Design review of a nanobody against a Cenarchaeum glutamine amidotransferase

The target was a glutamine amidotransferase from an unclassified Cenarchaeum: MILSVDNGSRYTDRLLDYLCTLNVNFETQQPPKVDTDKLHVYSSFILSGRRSNNNHTNRINSQIIHFAITHNRPLLGICYGAEMLALTMGGTIRRMQQPVYGDIQVQVTQNNPLCMHDISVFESHSYEISTIPPPLTSVGSSATCHNEIIRYGDTMVFGVQFHPEMSPDGLSLIEQFLVVEQF

The starting binder was a 123-residue nanobody: QVQLVESGGGLVQAGGSLRLSCAASGRTSGILVMGWFRQAPGKERESVAAIQIANGFTHYADSVKGRFTISRDNSKNTVYLQMNSLKPEDTAVYYCAALVRISSRIFKTTKYWGQGTQVTVSS

Predicted starting complex, target first:
């Protein structure tokens, strides 16, 4: 069963509606309701974007990321979730000079099981992932942001700076993430 | 419709090796993943190994990592499971499975199963 963590993204309904159309086995929890002692019941994790800063939300998402890495569980961090993956593993984020809003091209920079071709996706963010330590790597970039897609080692733990729920290529990326779960 | 035919099961001593094969036929163009599950008596069917057909990415259960290797032929219609360092705990019926996309318009999938092949590892 997938745990979809709702961190308060304005795009949450799009994501959840799409997961419902796919008939995947998932549960949605907001951070205060997540029982971090029971994460072992989930086979994979999706971390949403957010609307507001909250220290409790940061701690819960960081604990889920540590659990997924330690127990080799697939994880997809979306926007804030990707930034939390970077921060949790010792990376940094920074405020961009110009916010990104709208459709953007992301180029694949390293072979990976999530994204095999260049894609057009929707972005809405004011921060970017600025540094990532090994074994985090950048596997996708754009003209405005080097760390559009990050991956932890050879795992299925990924972060994407864009909102994949908001475009056809992004939905295909979500499908590719779910292939392992559906098998 | 996709049909899956397994072969290569049998009886082997602990520490030995077996190679399973699974050939897919029918409407194979929609196959996204092929792999192996196993079911021991009185237990639930569990995933063993999988390979994504388009990109060759593999996935293994923790219990078989380093001992089992999944691979595919050039046609991508046949997958193999090389099982080394076999243990009595590996005794099960091994099922080939294929995850198939059944709609070009929306993402809908279904799983097809082989009939299974017995693997017995004696101590």
């Amino acid at each position: 069963m997938i745990l979809s963590v709702d961190n308060g993204s304005r795009y949450t309904d799009r994501l959840l509606d799409y997961l419902c159309t796919l008939n995947v086995n998932f549960e949605t929890q907001q951070p205060p309701k997540v029982d971090t002692d029971k994460l072992h019941v989930y086979s994979s994790f999706i971390l949403s974007g957010r609307r507001s800063n909250n220290n409790h939300t940061n701690r819960i998402n960081s604990q889920i990321i540590h659990f997924a890495i330690t127990h080799n569980r697939p994880l997809l961090g979306i926007c804030y979730g990707a930034e939390m993956l970077a921060l949790t593993m010792g990376g940094t984020i920074r405020r961009m000079q110009q916010p990104v809003y709208g459709d953007i091209q992301v180029q694949v920079t390293q072979n990976n099981p999530l994204c095999m071709h260049d894609i057009s996706v929707f972005e809405s963010h004011s921060y970017e992932i600025s540094t990532i330590p090994p074994p985090l790597t950048s596997v996708g970039s754009s003209a405005t942001c080097h760390n559009e897609i990050i991956r932890y080692g050879d795992t299925m733990v990924f972060g994407v700076q864009f909102h994949p729920e908001m475009s056809p290529d992004g939905l295909s990326l979500i499908e590719q993430f779910l292939v392992v779960e559906q098998f | 419709q996709v049909q899956l035919v397994e072969s290569g099961g049998g009886l082997v001593q602990a520490g030995g090796s077996l190679r399973l094969s699974c050939a897919a036929s029918g409407r194979t163009s929609g196959i996204l993943v092929m792999g192996w599950f196993r079911q021991a008596p009185g237990k639930e069917r569990e995933s063993v190994a999988a390979i994504q057909i388009a990109n060759g990415f593999t996935h293994y259960a923790d219990s078989v990592k380093g001992r089992f290797t999944i691979s595919r032929d050039n046609s991508k219609n046949t997958v193999y499971l090389q099982m080394n360092s076999l243990k009595p705990e590996d005794t099960a019926v091994y099922y080939c499975a294929a995850l198939v996309r059944i709609s070009s318009r929306i993402f809908k999938t279904t799983k097809y199963w082989g009939q299974g092949t017995q693997v017995t590892v004696s101590s």

The site combined the target's C-terminal helix, including Glu175, Val179 and Val180, with the terminal Phe183, nearby Leu22 and a loop carrying Pro113 and Met116. The binder's CDR1, CDR2, CDR3 and framework together surrounded Phe183, while CDR2 also met the loop and CDR3 the helix. All structures and outcomes were computed rather than measured.

The predicted effect of V33M+T109L on target engagement was a large improvement over the starting design. In CDR1, Val33 had rested on target Phe183 alone, whereas the longer methionine also reached Val179 and Val180. In CDR3, Leu109 traded threonine's hydrogen bond to target Gln182 for packing against Val179 and Gln182. Binder Gln52 also gained a hydrogen bond to the backbone of target Pro113. Better cover of the helix's nonpolar face probably helped, though neither edit was tested alone. Both entered the running best.

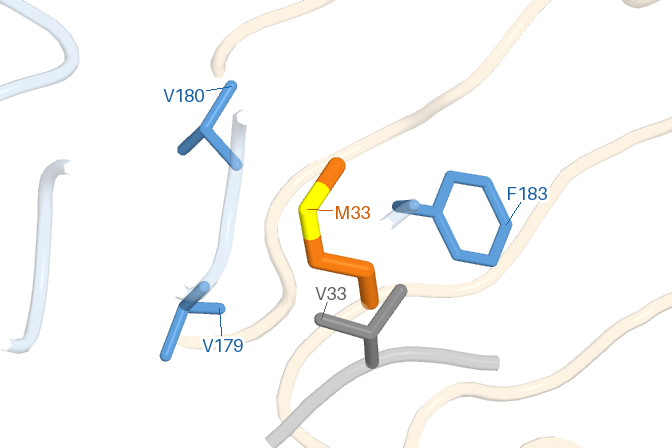
V33M beside target Val179, Val180 and Phe183, with the old side chain gray, the new one orange and target residues blue. Dashes in these pictures mark polar contacts in a single prediction; the description keeps to bonds found in a majority of the models.

According to the prediction, the G35Y+F57N candidate bound far worse than the running best. It could not be placed reliably on the target. Binder Gly35 had grazed target Phe183, and Phe57 in CDR2 had covered target Asn111, Asn112 and Pro113. Tyrosine may have crowded the first spot, or asparagine may have offered too little surface at the second.

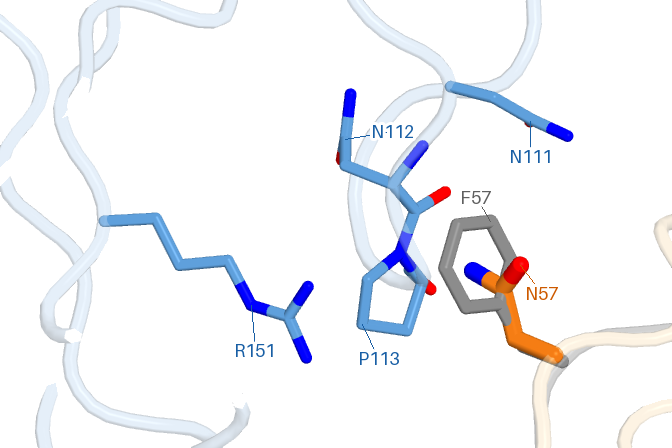
F57N laid onto the earlier pose, near target Asn111, Asn112, Pro113 and Arg151.

Predicted binding after M33I+I102L remained comparable. Isoleucine, also nonpolar, met the same target residues as Met33, namely Val179, Val180 and Phe183. Binder position 102 in CDR3 made no lasting contact in either form. Neither edit was kept.

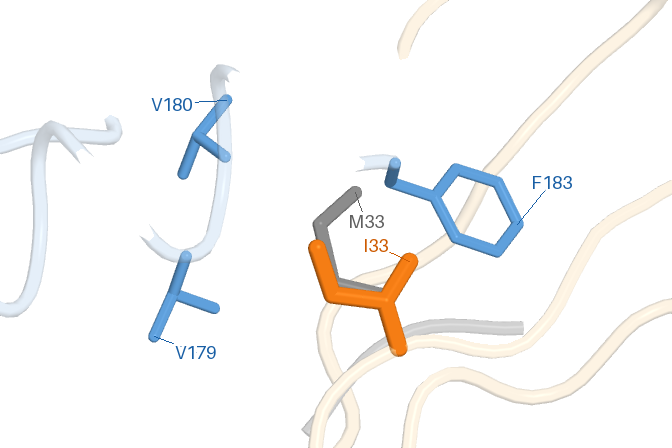
M33I beside target Val179, Val180 and Phe183.

The computed effect of L32F+R101T was a large reduction in engagement, and no dependable pose emerged. Binder Leu32 had leaned on target Val179, and binder Arg101 had formed a salt bridge with target Glu175. Short, neutral threonine could not replace that charge pair, although the bulkier ring in CDR1 may also have contributed.

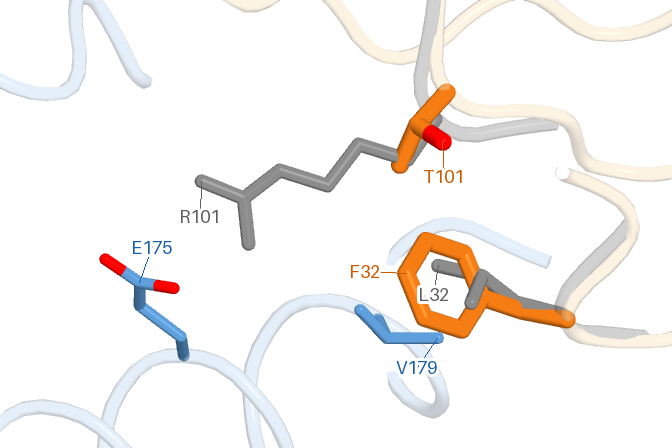
L32F+R101T laid onto the earlier pose, near target Glu175 and Val179.

The M33T+G35L candidate was predicted to bind about as well as the running best. Binder Thr33 kept target Phe183 but let go of Val179 and Val180, while binder Leu35 only brushed target Gln182 and Phe183. In CDR2, Asn55 gained hydrogen bonding to target Asn111, which may have offset the lost packing. Met33 and Gly35 stayed.

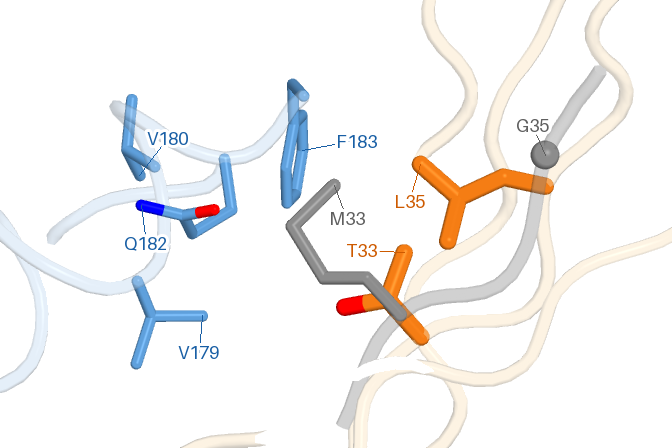
M33T+G35L beside target Val179, Val180, Gln182 and Phe183.

Modelled binding after G35F+F107Y deteriorated sharply. In CDR3, Phe107 had spanned target Leu22, Glu175, Leu178 and Val179. In the shifted pose, Tyr107 lay against target Thr21 and Leu22, with a backbone hydrogen bond to Asn23. Binder Phe35 reached target Gln182 and Phe183, but binder Met33 and Phe37 lost hold of Phe183. Either the new ring or the added hydroxyl could have disturbed the fit.

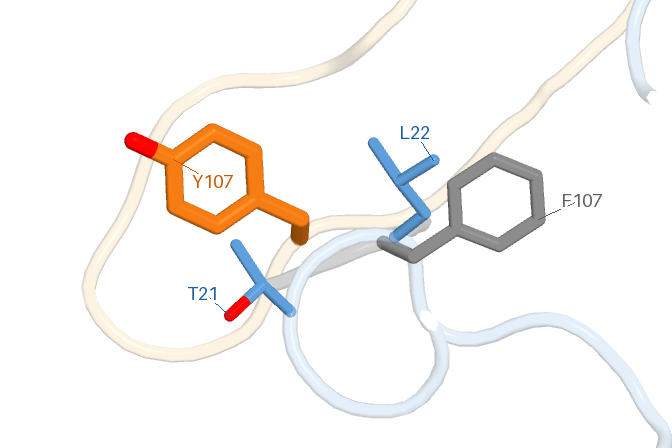
F107Y near target Thr21 and Leu22, with the old binder laid onto the new pose.

The predicted effect of A97L+L99Y was a steep drop in engagement, with no trustworthy placement of the binder. Both original CDR3 residues had touched target Phe183, and binder Leu99 had also met target Val179. Enlarging both plausibly left too little room for the target's ring.

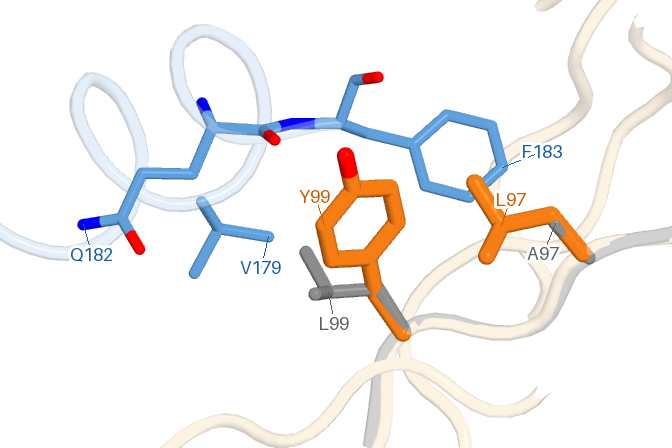
A97L+L99Y laid onto the earlier pose, near target Val179, Gln182 and Phe183.

According to the prediction, the A54M+F57L candidate bound worse than the running best. Binder Met54 lost alanine's marginal contact with target Met116, while binder Leu57 still lay against target Asn111, Asn112 and Pro113. A flat ring may cover proline better than leucine does, but the contacts changed too little to settle the cause.

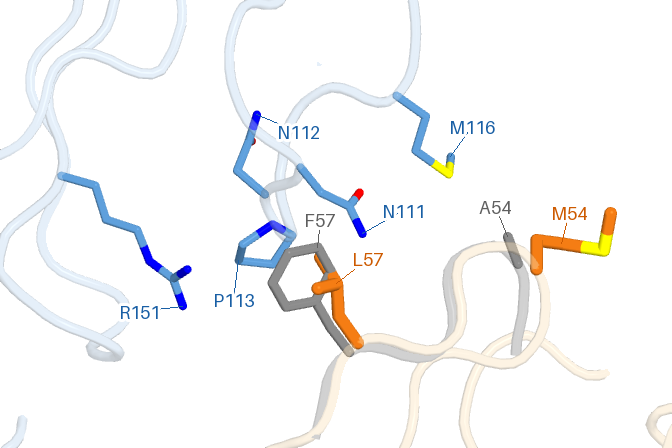
A54M+F57L beside target Asn111, Asn112, Pro113 and Met116.

Computed binding after Q52W+N55F deteriorated greatly. In CDR2, Trp52 packed against target Pro113, Met156 and Val180 but gave up glutamine's hydrogen bond to the Pro113 backbone. Binder Phe55 met target Met116, as asparagine had. The added nonpolar bulk apparently did not make up for the lost polar contact.

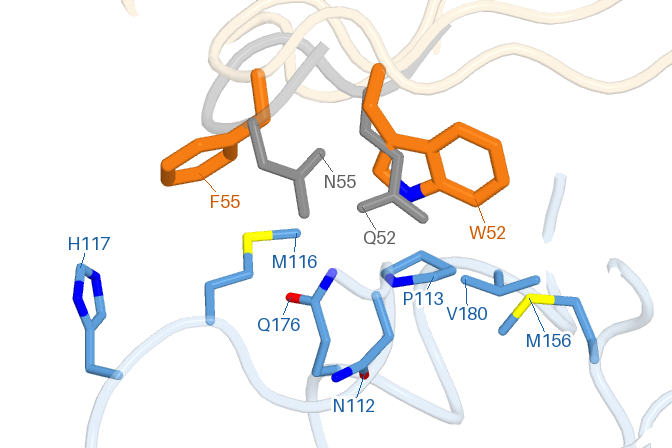
Q52W+N55F beside target Pro113, Met116, Met156 and Val180.

The modelled effect of I53W+T110E was improved engagement relative to the running best. Neither position 53 in CDR2 nor position 110 in CDR3 held a steady contact with the target before or after, so the contacts did not explain the gain. Both edits were carried forward.

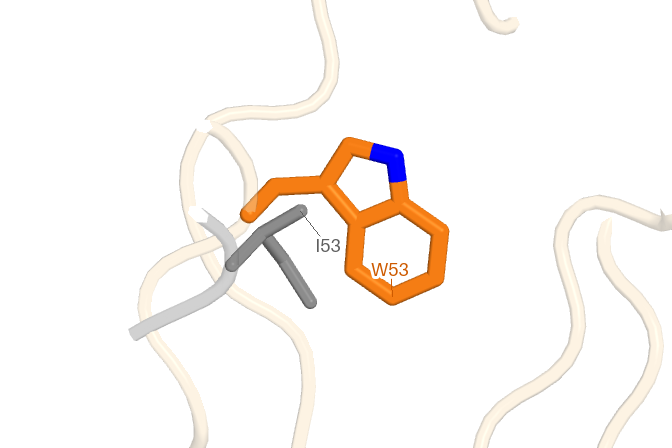
I53W, with no target residue close enough to be drawn.

The A50V+R101Y candidate was predicted to bind far worse than the running best, and its pose was uncertain. Binder Ala50 had sat against target Phe183, where a branched valine may not have fitted. Tyrosine at binder position 101 also removed the positive charge that had paired with target Glu175.

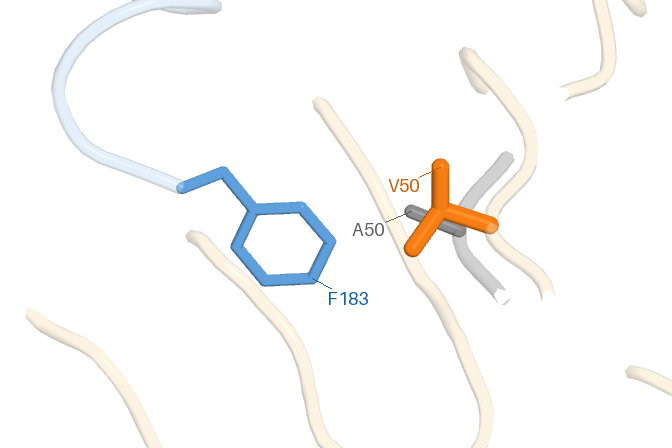
A50V beside target Phe183.

Predicted binding after N55D+T58P improved. Binder Asp55 kept asparagine's contact with target Met116, and binder position 58 stayed clear of steady contact. Nearby, binder Gln52 regained a hydrogen bond to target Gln176 seen in the starting design. Proline restricts the backbone and may have steadied CDR2, though its share could not be separated from that of the new charge. Both edits joined the running best.

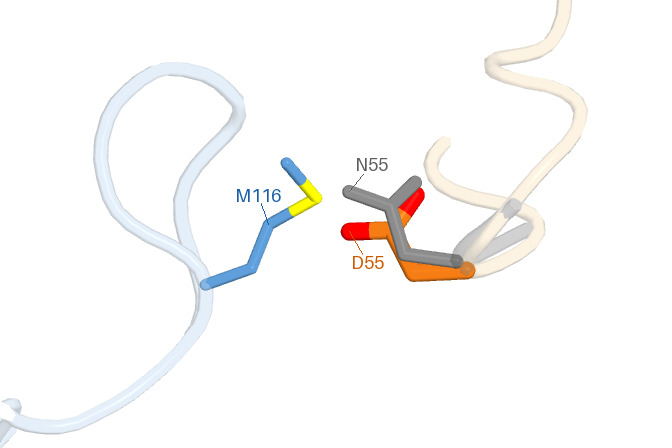
N55D beside target Met116.

The computed effect of A98T+F107Q was reduced engagement. Binder Phe107 had covered target Leu22, Val24, Glu175, Leu178 and Val179, of which glutamine retained only Leu22. Binder position 98 merely skimmed target Phe183 in either form. A polar amide seemed a poor match for this largely nonpolar patch.

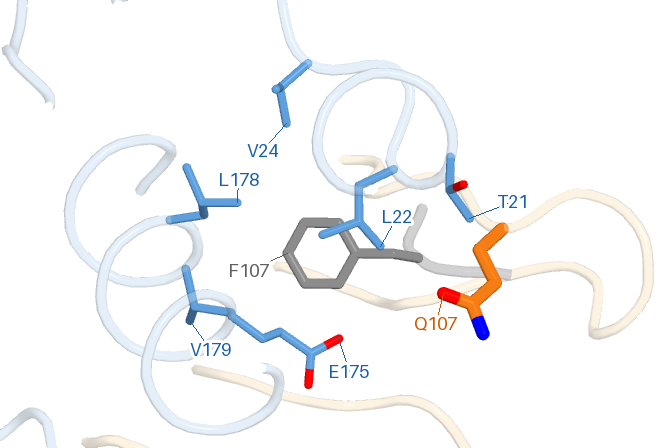
F107Q beside target Leu22, Val24, Glu175, Leu178 and Val179.

According to the prediction, the A50N+L99Y candidate bound far worse than the running best. No reliable complex was obtained. Binder Ala50 and Leu99 had both lined the space around target Phe183, and larger, more polar replacements probably suited that ring poorly.

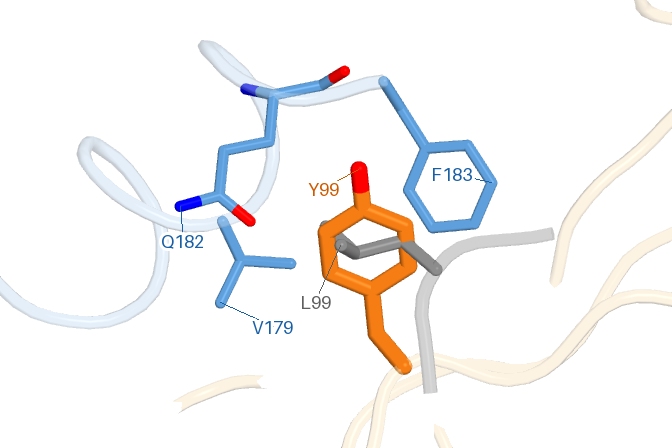
L99Y beside target Val179, Gln182 and Phe183.

Modelled binding after F57V+F107Q deteriorated severely, leaving the pose in doubt. The edits removed one binder ring from the target's Pro113 loop and another from the patch around Leu22 and Leu178. Weakening both flanks at once may explain why this fared worse than the earlier candidate containing F107Q.

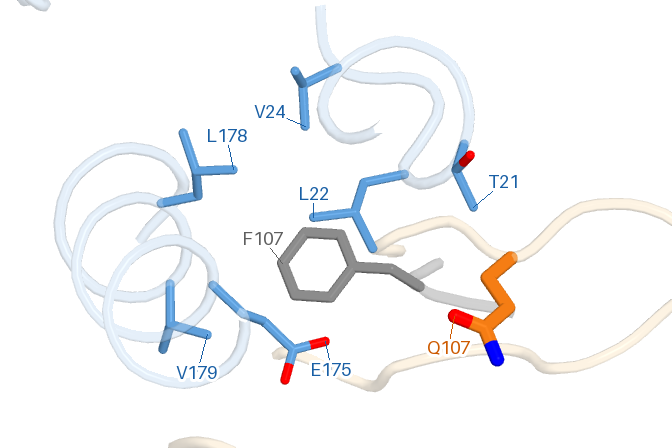
F107Q near target Leu22, Val24, Glu175, Leu178 and Val179.

The predicted effect of L99F+F107L was a large loss of engagement. Binder Phe99 met target Gln182 instead of Val179 and Phe183, and binder Leu107 reached only target Leu22. Binder Lys111 also lost its hydrogen bond to the Phe183 backbone. Both replacements were nonpolar, which suggested that size and shape mattered as well.

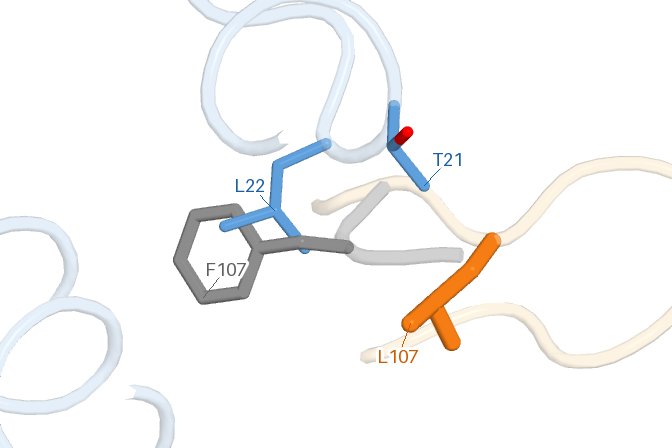
F107L near target Thr21 and Leu22, with the old binder laid onto the new pose.

The G35P+Q52Y candidate was expected to bind far worse than the running best, and it could not be positioned with confidence. Tyrosine was unlikely to reproduce the hydrogen bonds from binder Gln52 to target Pro113 and Gln176. Proline in place of binder Gly35 may also have strained the backbone next to target Phe183.

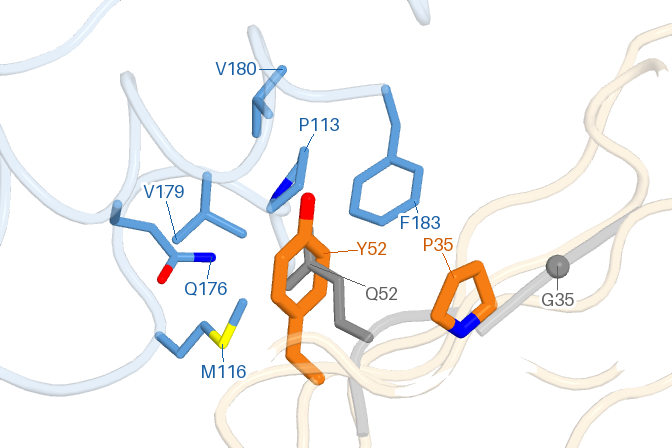
G35P+Q52Y beside target Pro113, Gln176 and Phe183.

The best design overall carried V33M+I53W+N55D+T58P+T109L+T110E. Its interface was confidently modelled, and it was predicted to bind far better than the start.

Its sequence was: QVQLVESGGGLVQAGGSLRLSCAASGRTSGILMMGWFRQAPGKERESVAAIQWADGFPHYADSVKGRFTISRDNSKNTVYLQMNSLKPEDTAVYYCAALVRISSRIFKLEKYWGQGTQVTVSS

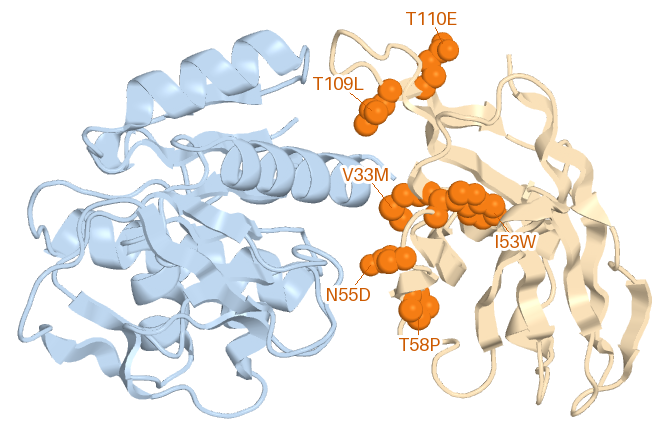
The final complex, with the target pale blue, the binder pale orange and side chains that differ from the start as orange spheres.

The predictions favored a close nonpolar pocket for target Phe183, formed by binder Met33, Phe37, Ala50, Ala97 and Leu99, with Leu32 and Leu109 helping to cover target Val179. Position 33 had some latitude, accepting isoleucine, or threonine alongside G35L. On the flanks, they favored phenylalanine at binder position 57 for the target's Pro113 loop and at 107 for its Leu22 patch. The preferred polar contacts ran from binder Gln52 to target Pro113 and Gln176, Arg101 to target Glu175, and Lys111 to the target's Phe183 backbone. Framework Lys65, never edited, also paired with target Asp154.

On the evidence of paired edits, the predictions argued against enlarging binder positions 50, 97 or 99, putting an aromatic residue or proline at 35, and replacing Gln52, Phe57, Arg101 or Phe107. They favored keeping those residues, extending aliphatic cover over the target helix, and retaining I53W+T110E and N55D+T58P at the periphery.